# Nanobody variants against an alphaproteobacterial DUF2147 protein

The binder covers a patch of strands and methionine-rich loops on a DUF2147 domain-containing protein from Alphaproteobacteria. This surface mixes nonpolar side chains with acidic and basic ones. All structures and binding effects described here come from computation, not measurement.

Target sequence: MGRVSKGIAFAVLAIGVATPAVAGDPTGNYQRKNGDKVHVWVAEDKLYCRITEGKKKDFEMCHGMSPQGEAWFGKKMKHPGMPGFMTFNGTVTHDAKSIKIKGCAMGKSMCDSEVWTKLD

Starting nanobody: QVQLVETGGGLVQPGGSLRLSCTASGFTFSIHVMTWYRQAPGKQRELVAVISSASGRTNYTDSVRGRFTISRDNTKNMVYLQMNSLKPEDTAVYYCNVLFSESWGQGTQVTVSS

Folding the sequences together gives this model.
Amino acid sequence: MGRVSKGIAFAVLAIGVATPAVAGDPTGNYQRKNGDKVHVWVAEDKLYCRITEGKKKDFEMCHGMSPQGEAWFGKKMKHPGMPGFMTFNGTVTHDAKSIKIKGCAMGKSMCDSEVWTKLD
Amino acid sequence: QVQLVETGGGLVQPGGSLRLSCTASGFTFSIHVMTWYRQAPGKQRELVAVISSASGRTNYTDSVRGRFTISRDNTKNMVYLQMNSLKPEDTAVYYCNVLFSESWGQGTQVTVSS
């Protein structure tokens, strides 16, 4: 009379808490100087942004930007005012009231920026 | 309300020179990177030259480097493109703009006739 007793092994996954690289979550709605509204969100540790109101509604300016310290970085970003085949390297920084988009063209030294004001 | 008015285009022989001017209004000109673009018939618009807001640093696409010079006058809200040693492949409509713009002027036609 053989009895086989199998214990249930519980794998306890002890996940060490890594501090996030980003101070604060930039998710929210913002307004551009031209009056456009832009939604910014973070999904799977990537930053996205899209025009939600304005002439270029649904234009995706940020498509999966990566965290870089307290900022976000993306290559091959697009801007509604640039020709469709052109891209730029972009950096997003933020504080409680605003987001700053910095973009550079023709190498790393020809940079400009715009600021979006947080709504609510 | 951004307005950009390009002038100074014309018909010129190969090896000739032209100076384009751009008058800008409706924004704070002195803090923006200014650019020249061009569009040849049947081609996509391309970036030609850029000039920084603060340092006056410039850069150019390879095909015009050494022949074209971008400059600006912040007191007059003007951008210029001096074009020397013009070639038939420089034939295009030329546009000025800020680096991140959603408005375009009419442009100015440059024709280099071989």

Numbering is sequential along each chain, with no antibody scheme applied. Initially, the binder's CDR1 meets target Met110 and Asp112, CDR2 lies over target Met106, Ser109 and Met110, and CDR3 reaches from the strands to the loop at target His79 to Met82. Every edit is in the binder, and each variant is compared with the parent sequence, the best design up to that point.

## CDR2 and the neighbouring loops

The first variant changes valine 50 to isoleucine and serine 52 to threonine in CDR2, and serine 101 to tryptophan in CDR3. It is less likely to bind, by the model. Val50 rests on target Met106 and Met110 in the parent, but the variant has no reliable pose. All three side chains grow, so crowding is a possible cause.

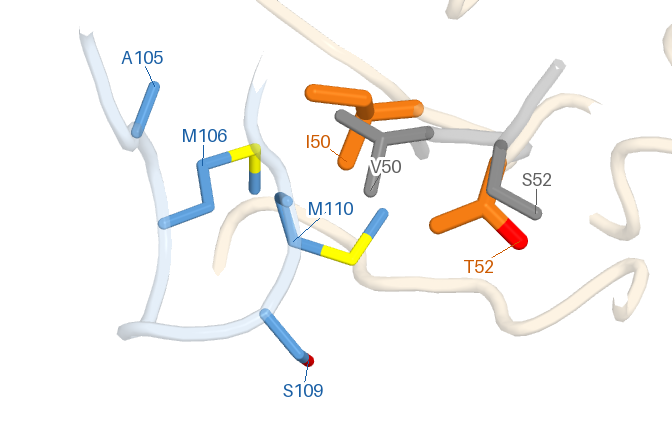
Valine 50 to isoleucine and serine 52 to threonine near target Met106 and Met110, with old side chains gray, new ones orange and target residues blue. These views use one predicted model apiece and draw its polar contacts as dashes; some don't hold up in repeat predictions, and the text doesn't count them.

Changing serine 55 to glycine, glycine 56 to aspartate and arginine 57 to alanine leaves predicted stability about the same. Positions 55 and 56 make no lasting contact, and position 57 merely trades target Ser109 for Met110. The parent is retained.

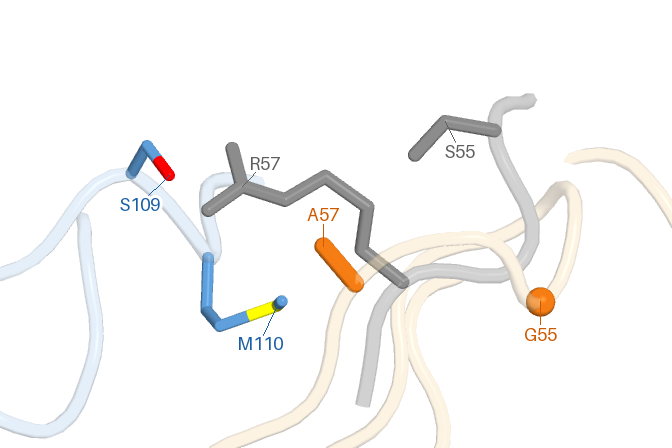
Arginine 57 to alanine and serine 55 to glycine, with target Ser109 and Met110.

Isoleucine 31 to lysine, threonine 58 to tyrosine and leucine 99 to phenylalanine together have little predicted effect and are not kept. Positions 31 and 58 remain peripheral. Phe99 adds target Gly103 and Cys104 to the leucine's contacts with Ala105 and Asp112, suggesting room for a ring.

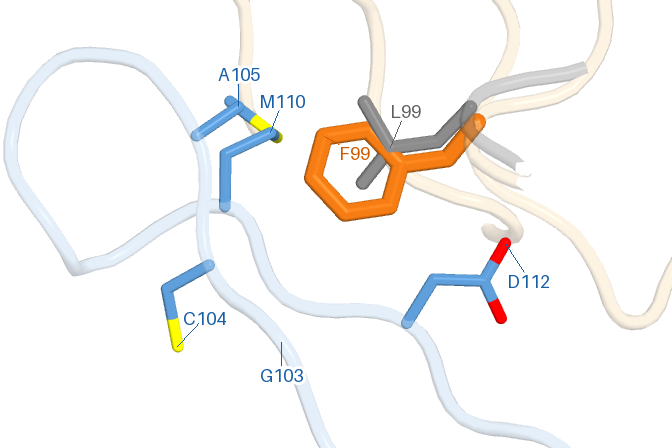
Leucine 99 to phenylalanine, with target Gly103, Cys104, Ala105 and Asp112.

## CDR1 and CDR3 around target Asp112

Isoleucine 31 to lysine, valine 33 to proline and serine 101 to glycine are jointly predicted to stabilize the complex, and this variant becomes the parent. Val33 lay against target Met110 and Asp112, with a backbone hydrogen bond to the latter. Proline, which has no amide hydrogen, rests on target Cys111 instead. Binder Phe100 gains a backbone hydrogen bond to Asp112, while binder Glu102 loses its bond to target Asn34. Lys31 and Gly101 make little or no contact. The loops may settle better, though no single edit can be credited.

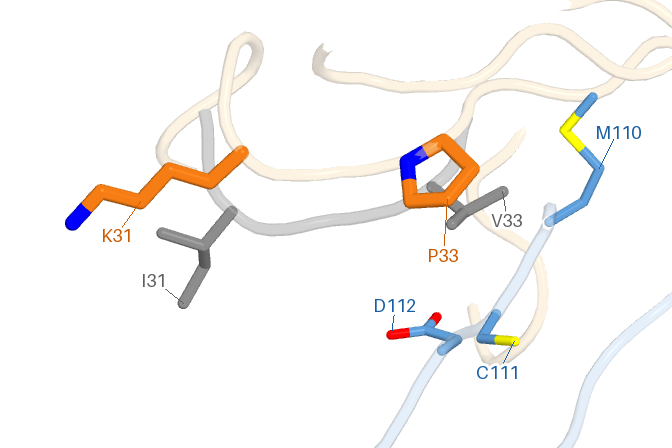
Valine 33 to proline and isoleucine 31 to lysine, with target Met110, Cys111 and Asp112.

With valine 98 to leucine, phenylalanine 100 to tryptophan and glutamate 102 to glycine, the model finds binding less likely. Trp100 reaches more of the target's strands but lacks the backbone bond to Asp112, and Gly102 gives up a salt bridge to target Arg32. The broader packing apparently does not repay these polar losses.

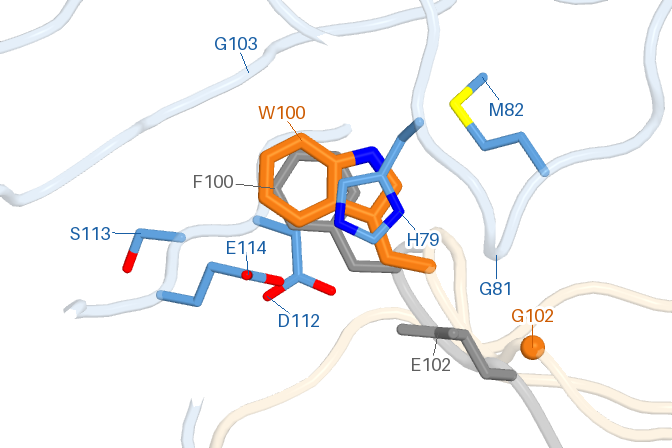
Phenylalanine 100 to tryptophan and glutamate 102 to glycine, with target His79, Gly81, Met82 and Asp112.

Valine 98 to tyrosine alone is predicted to stabilize the complex and is carried forward. Both residues only graze target Asp112, but binder His32 now packs against that aspartate. The ring may act indirectly, by supporting the binder's loops.

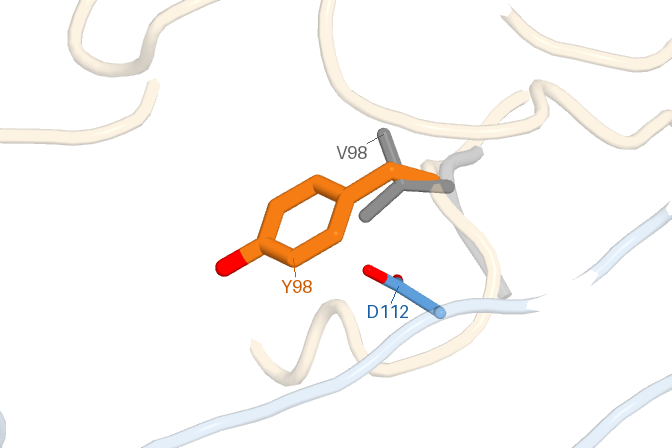
Valine 98 to tyrosine, with target Asp112.

The next variant combines serine 52 to threonine, tyrosine 98 to arginine and phenylalanine 100 to glutamate. It is far less likely to bind, by the model, which yields no dependable pose. Phe100 normally sits among target His79, Met82, Phe88 and Gly103, where a carboxylate would probably be poorly solvated and repelled by nearby Asp112.

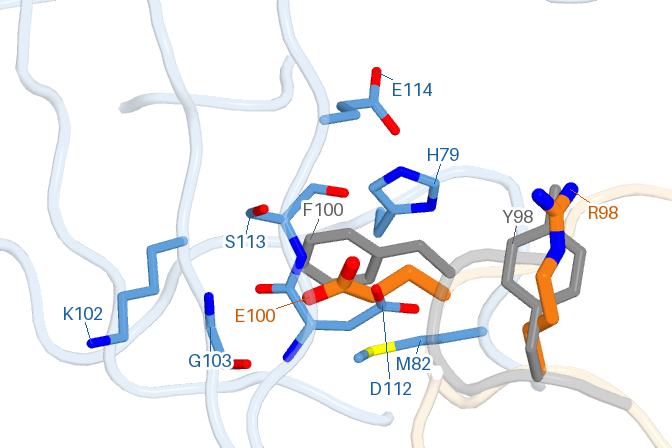
Phenylalanine 100 to glutamate and tyrosine 98 to arginine, laid onto the parent's pose near target His79, Met82 and Asp112.

## The edge at target Ser109 and Met110

Serine 52 to lysine is predicted to destabilize the complex. The serine only brushes target Ser109 and Met110, whereas the lysine packs against Ser109. Binder His32 and Pro33 lose their packing on target Cys111 and Asp112, so the long side chain may push CDR1 out of place.

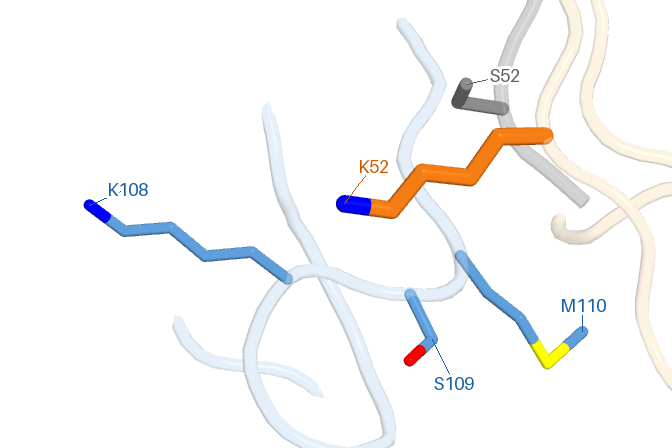
Serine 52 to lysine, with target Lys108, Ser109 and Met110.

Isoleucine 51 to phenylalanine, arginine 57 to alanine and threonine 58 to tryptophan make binding more likely, by the model, and all three enter the parent sequence. Ala57 forfeits the arginine's hydrogen bond to target Ser109, and the two rings scarcely reach Met110. Binder Ser52 now packs on that methionine, but the contacts otherwise leave the gain unexplained.

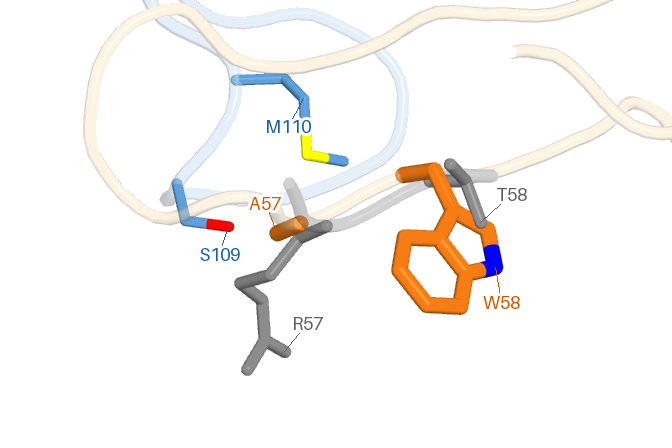
Arginine 57 to alanine and threonine 58 to tryptophan, with target Ser109 and Met110.

## Across CDR2 and CDR3

Glycine 101 to alanine is predicted to destabilize the complex greatly. Either residue makes only glancing contact near target Gly81, yet binder Asn59 loses its hydrogen bond to the backbone of target Met106, and binder Pro33 leaves Asp112. Glycine may permit a CDR3 conformation that seats the rest of this binder.

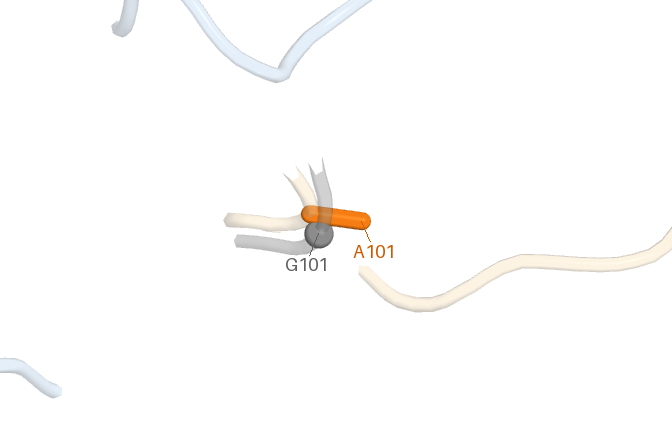
Glycine 101 to alanine, with no target residue close enough to be drawn.

Predicted stability hardly moves with serine 52 to aspartate, serine 55 to glycine and glycine 56 to serine, so the parent stands. Asp52 lies against target Met110 as the serine does, and the other two new residues stay clear of the target.

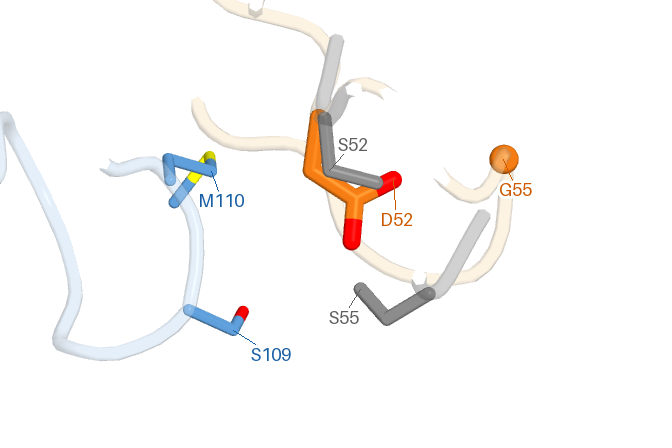
Serine 52 to aspartate and serine 55 to glycine, with target Ser109 and Met110.

Glutamate 102 to lysine leaves the binder much less likely to bind, by the model. The glutamate pairs with target Arg32 and lies along His79, Pro80 and Gly81; the lysine variant has no trustworthy pose. Although acidic target Asp36 and Glu114 are also close, this charge reversal suggests that the arginine matters more.

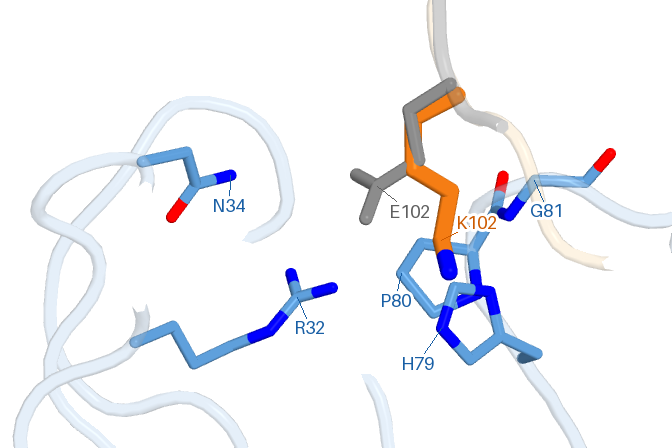
Glutamate 102 to lysine, laid onto the parent's pose near target Arg32, Asn34 and His79.

A large destabilization is predicted for serine 52 to tyrosine. The ring only skims target Ser109, Met110 and Cys111, where serine nestles against Met110. Binder Val50 and Asn59 lose their respective packing and hydrogen bond at target Met106. As with lysine, bulk here seems to displace other contacts.

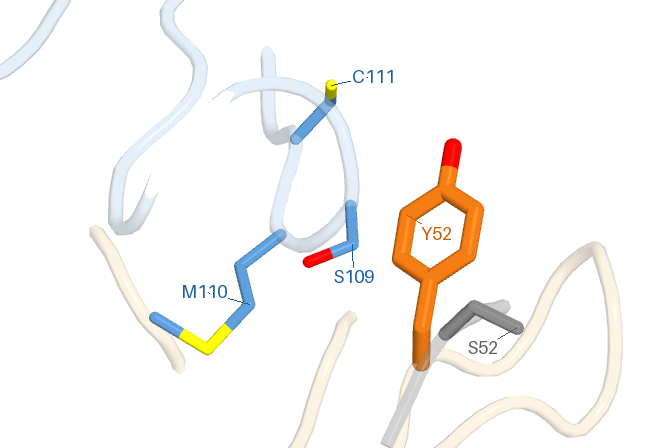
Serine 52 to tyrosine, with target Ser109, Met110 and Cys111.

Alanine 57 to leucine, asparagine 59 to isoleucine and glutamate 102 to valine are predicted to destabilize the complex severely. The pose shifts, with Leu57 and Ile59 on target Met106 and Val102 on target Lys33 and Asn34. These nonpolar side chains cannot reproduce the hydrogen bond to Met106 or the salt bridge to Arg32, which probably help fix the binder's orientation.

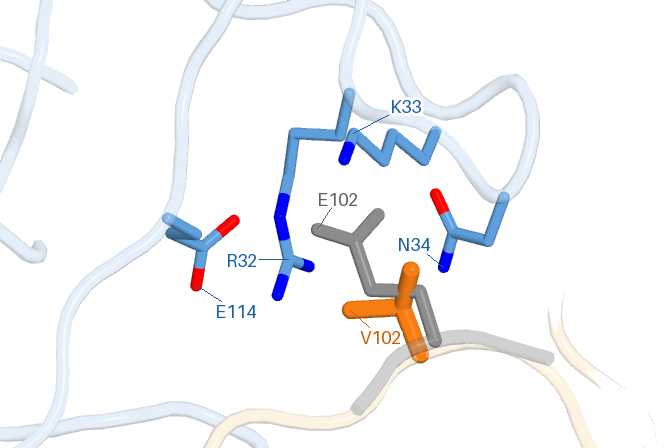
Glutamate 102 to valine, with the parent laid onto the new pose near target Arg32, Lys33 and Asn34.

After proline 33 to leucine, leucine 99 to lysine and glutamate 102 to isoleucine, binding is far less likely, by the model. No credible pose emerges. The edits remove the Arg32 salt bridge and put a charge where Leu99 meets target Met82, Cys104 and Ala105; either could contribute.

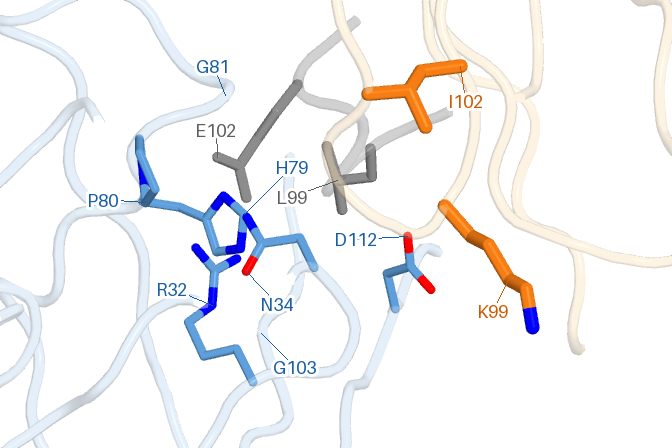
Leucine 99 to lysine and glutamate 102 to isoleucine, laid onto the parent's pose near target Arg32, His79 and Asp112.

Serine 52 to asparagine, alanine 57 to glutamate and tryptophan 58 to threonine bring a steep fall in predicted stability. Asn52 hydrogen-bonds to the backbone of target Ser109, but positions 57 and 58 lose their light contacts, and binder Val50 and Asn59 again give up interactions with target Met106. One new bond evidently fails to compensate.

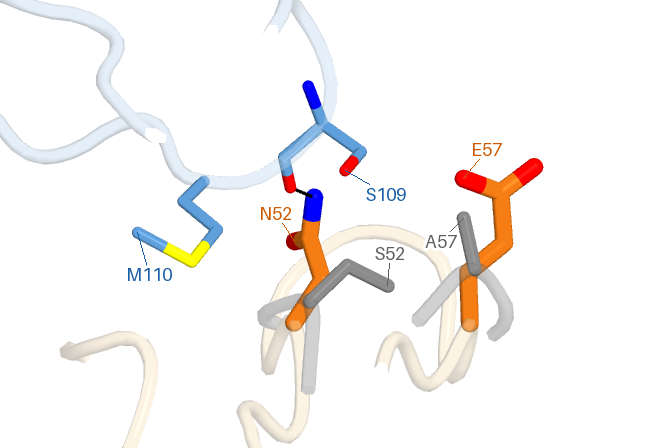
Serine 52 to asparagine and alanine 57 to glutamate, with target Ser109 and Met110.

A variant with tryptophan 58 to phenylalanine, phenylalanine 100 to serine and glutamate 102 to asparagine is much less likely to bind, by the model. Its pose is uncertain. Serine is presumably too small to fill the site beside target Met82 and Phe88, and asparagine has no charge to pair with Arg32.

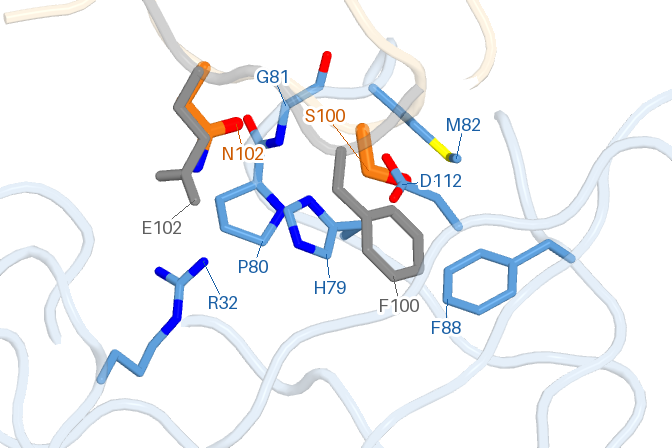
Phenylalanine 100 to serine and glutamate 102 to asparagine, laid onto the parent's pose near target Arg32, Met82 and Phe88.

Serine 55 to alanine, asparagine 59 to serine and glycine 101 to glutamine are predicted to destabilize the complex sharply. The shorter Ser59 loses the hydrogen bond and packing at target Met106, and Gln101 only grazes target Gly81 and Asp112. Replacing the glycine may again contribute, though the edits cannot be separated.

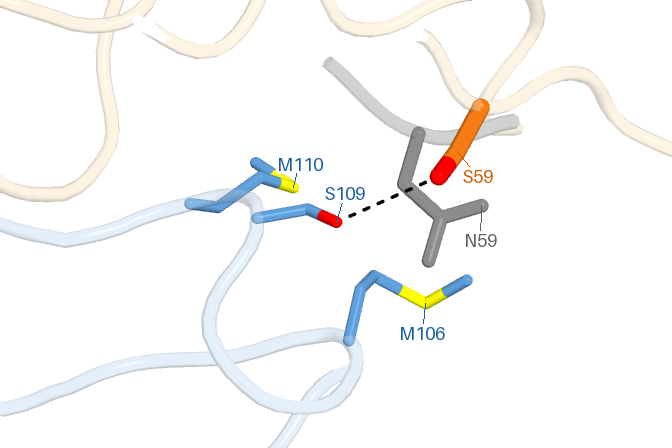
Asparagine 59 to serine, with target Met106, Ser109 and Met110.

## The whole interface

The best design carries Lys31, Pro33, Phe51, Ala57, Trp58, Tyr98 and Gly101. It is far more likely to bind than the starting nanobody, by the model, although its interface is predicted with only moderate confidence.

Final nanobody: QVQLVETGGGLVQPGGSLRLSCTASGFTFSKHPMTWYRQAPGKQRELVAVFSSASGAWNYTDSVRGRFTISRDNTKNMVYLQMNSLKPEDTAVYYCNYLFGESWGQGTQVTVSS

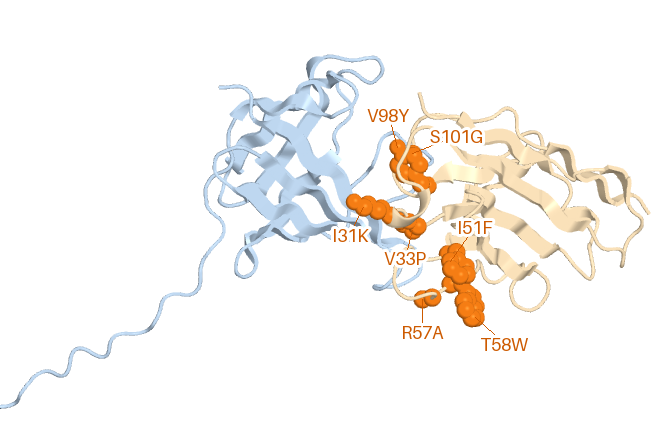
The final complex, with the target pale blue, the binder pale orange and side chains that differ from the start as orange spheres.

The predictions favor a CDR3 with nonpolar Leu99 over target Cys104 and Ala105, aromatic Phe100 among target His79, Met82 and Phe88, flexible Gly101, and acidic Glu102 facing target Arg32. Binder His32 and Pro33 hold the strand at target Cys111 and Asp112, perhaps supported by Tyr98. In CDR2, Val50 and a small residue at position 52 cover target Met110, while Asn59 bonds to the backbone of target Met106. Framework Tyr37, Gln44 and Leu47 add packing on target Pro83, Phe85 and Met86, respectively, and binder positions 55 and 56 appear tolerant.

Single edits argue against bulk at position 52, even a methyl group at 101, and positive charge at 102. Combined edits suggest, less firmly, avoiding charge at 99, small or charged residues at 100, and loss of Asn59 or of the acid at 102.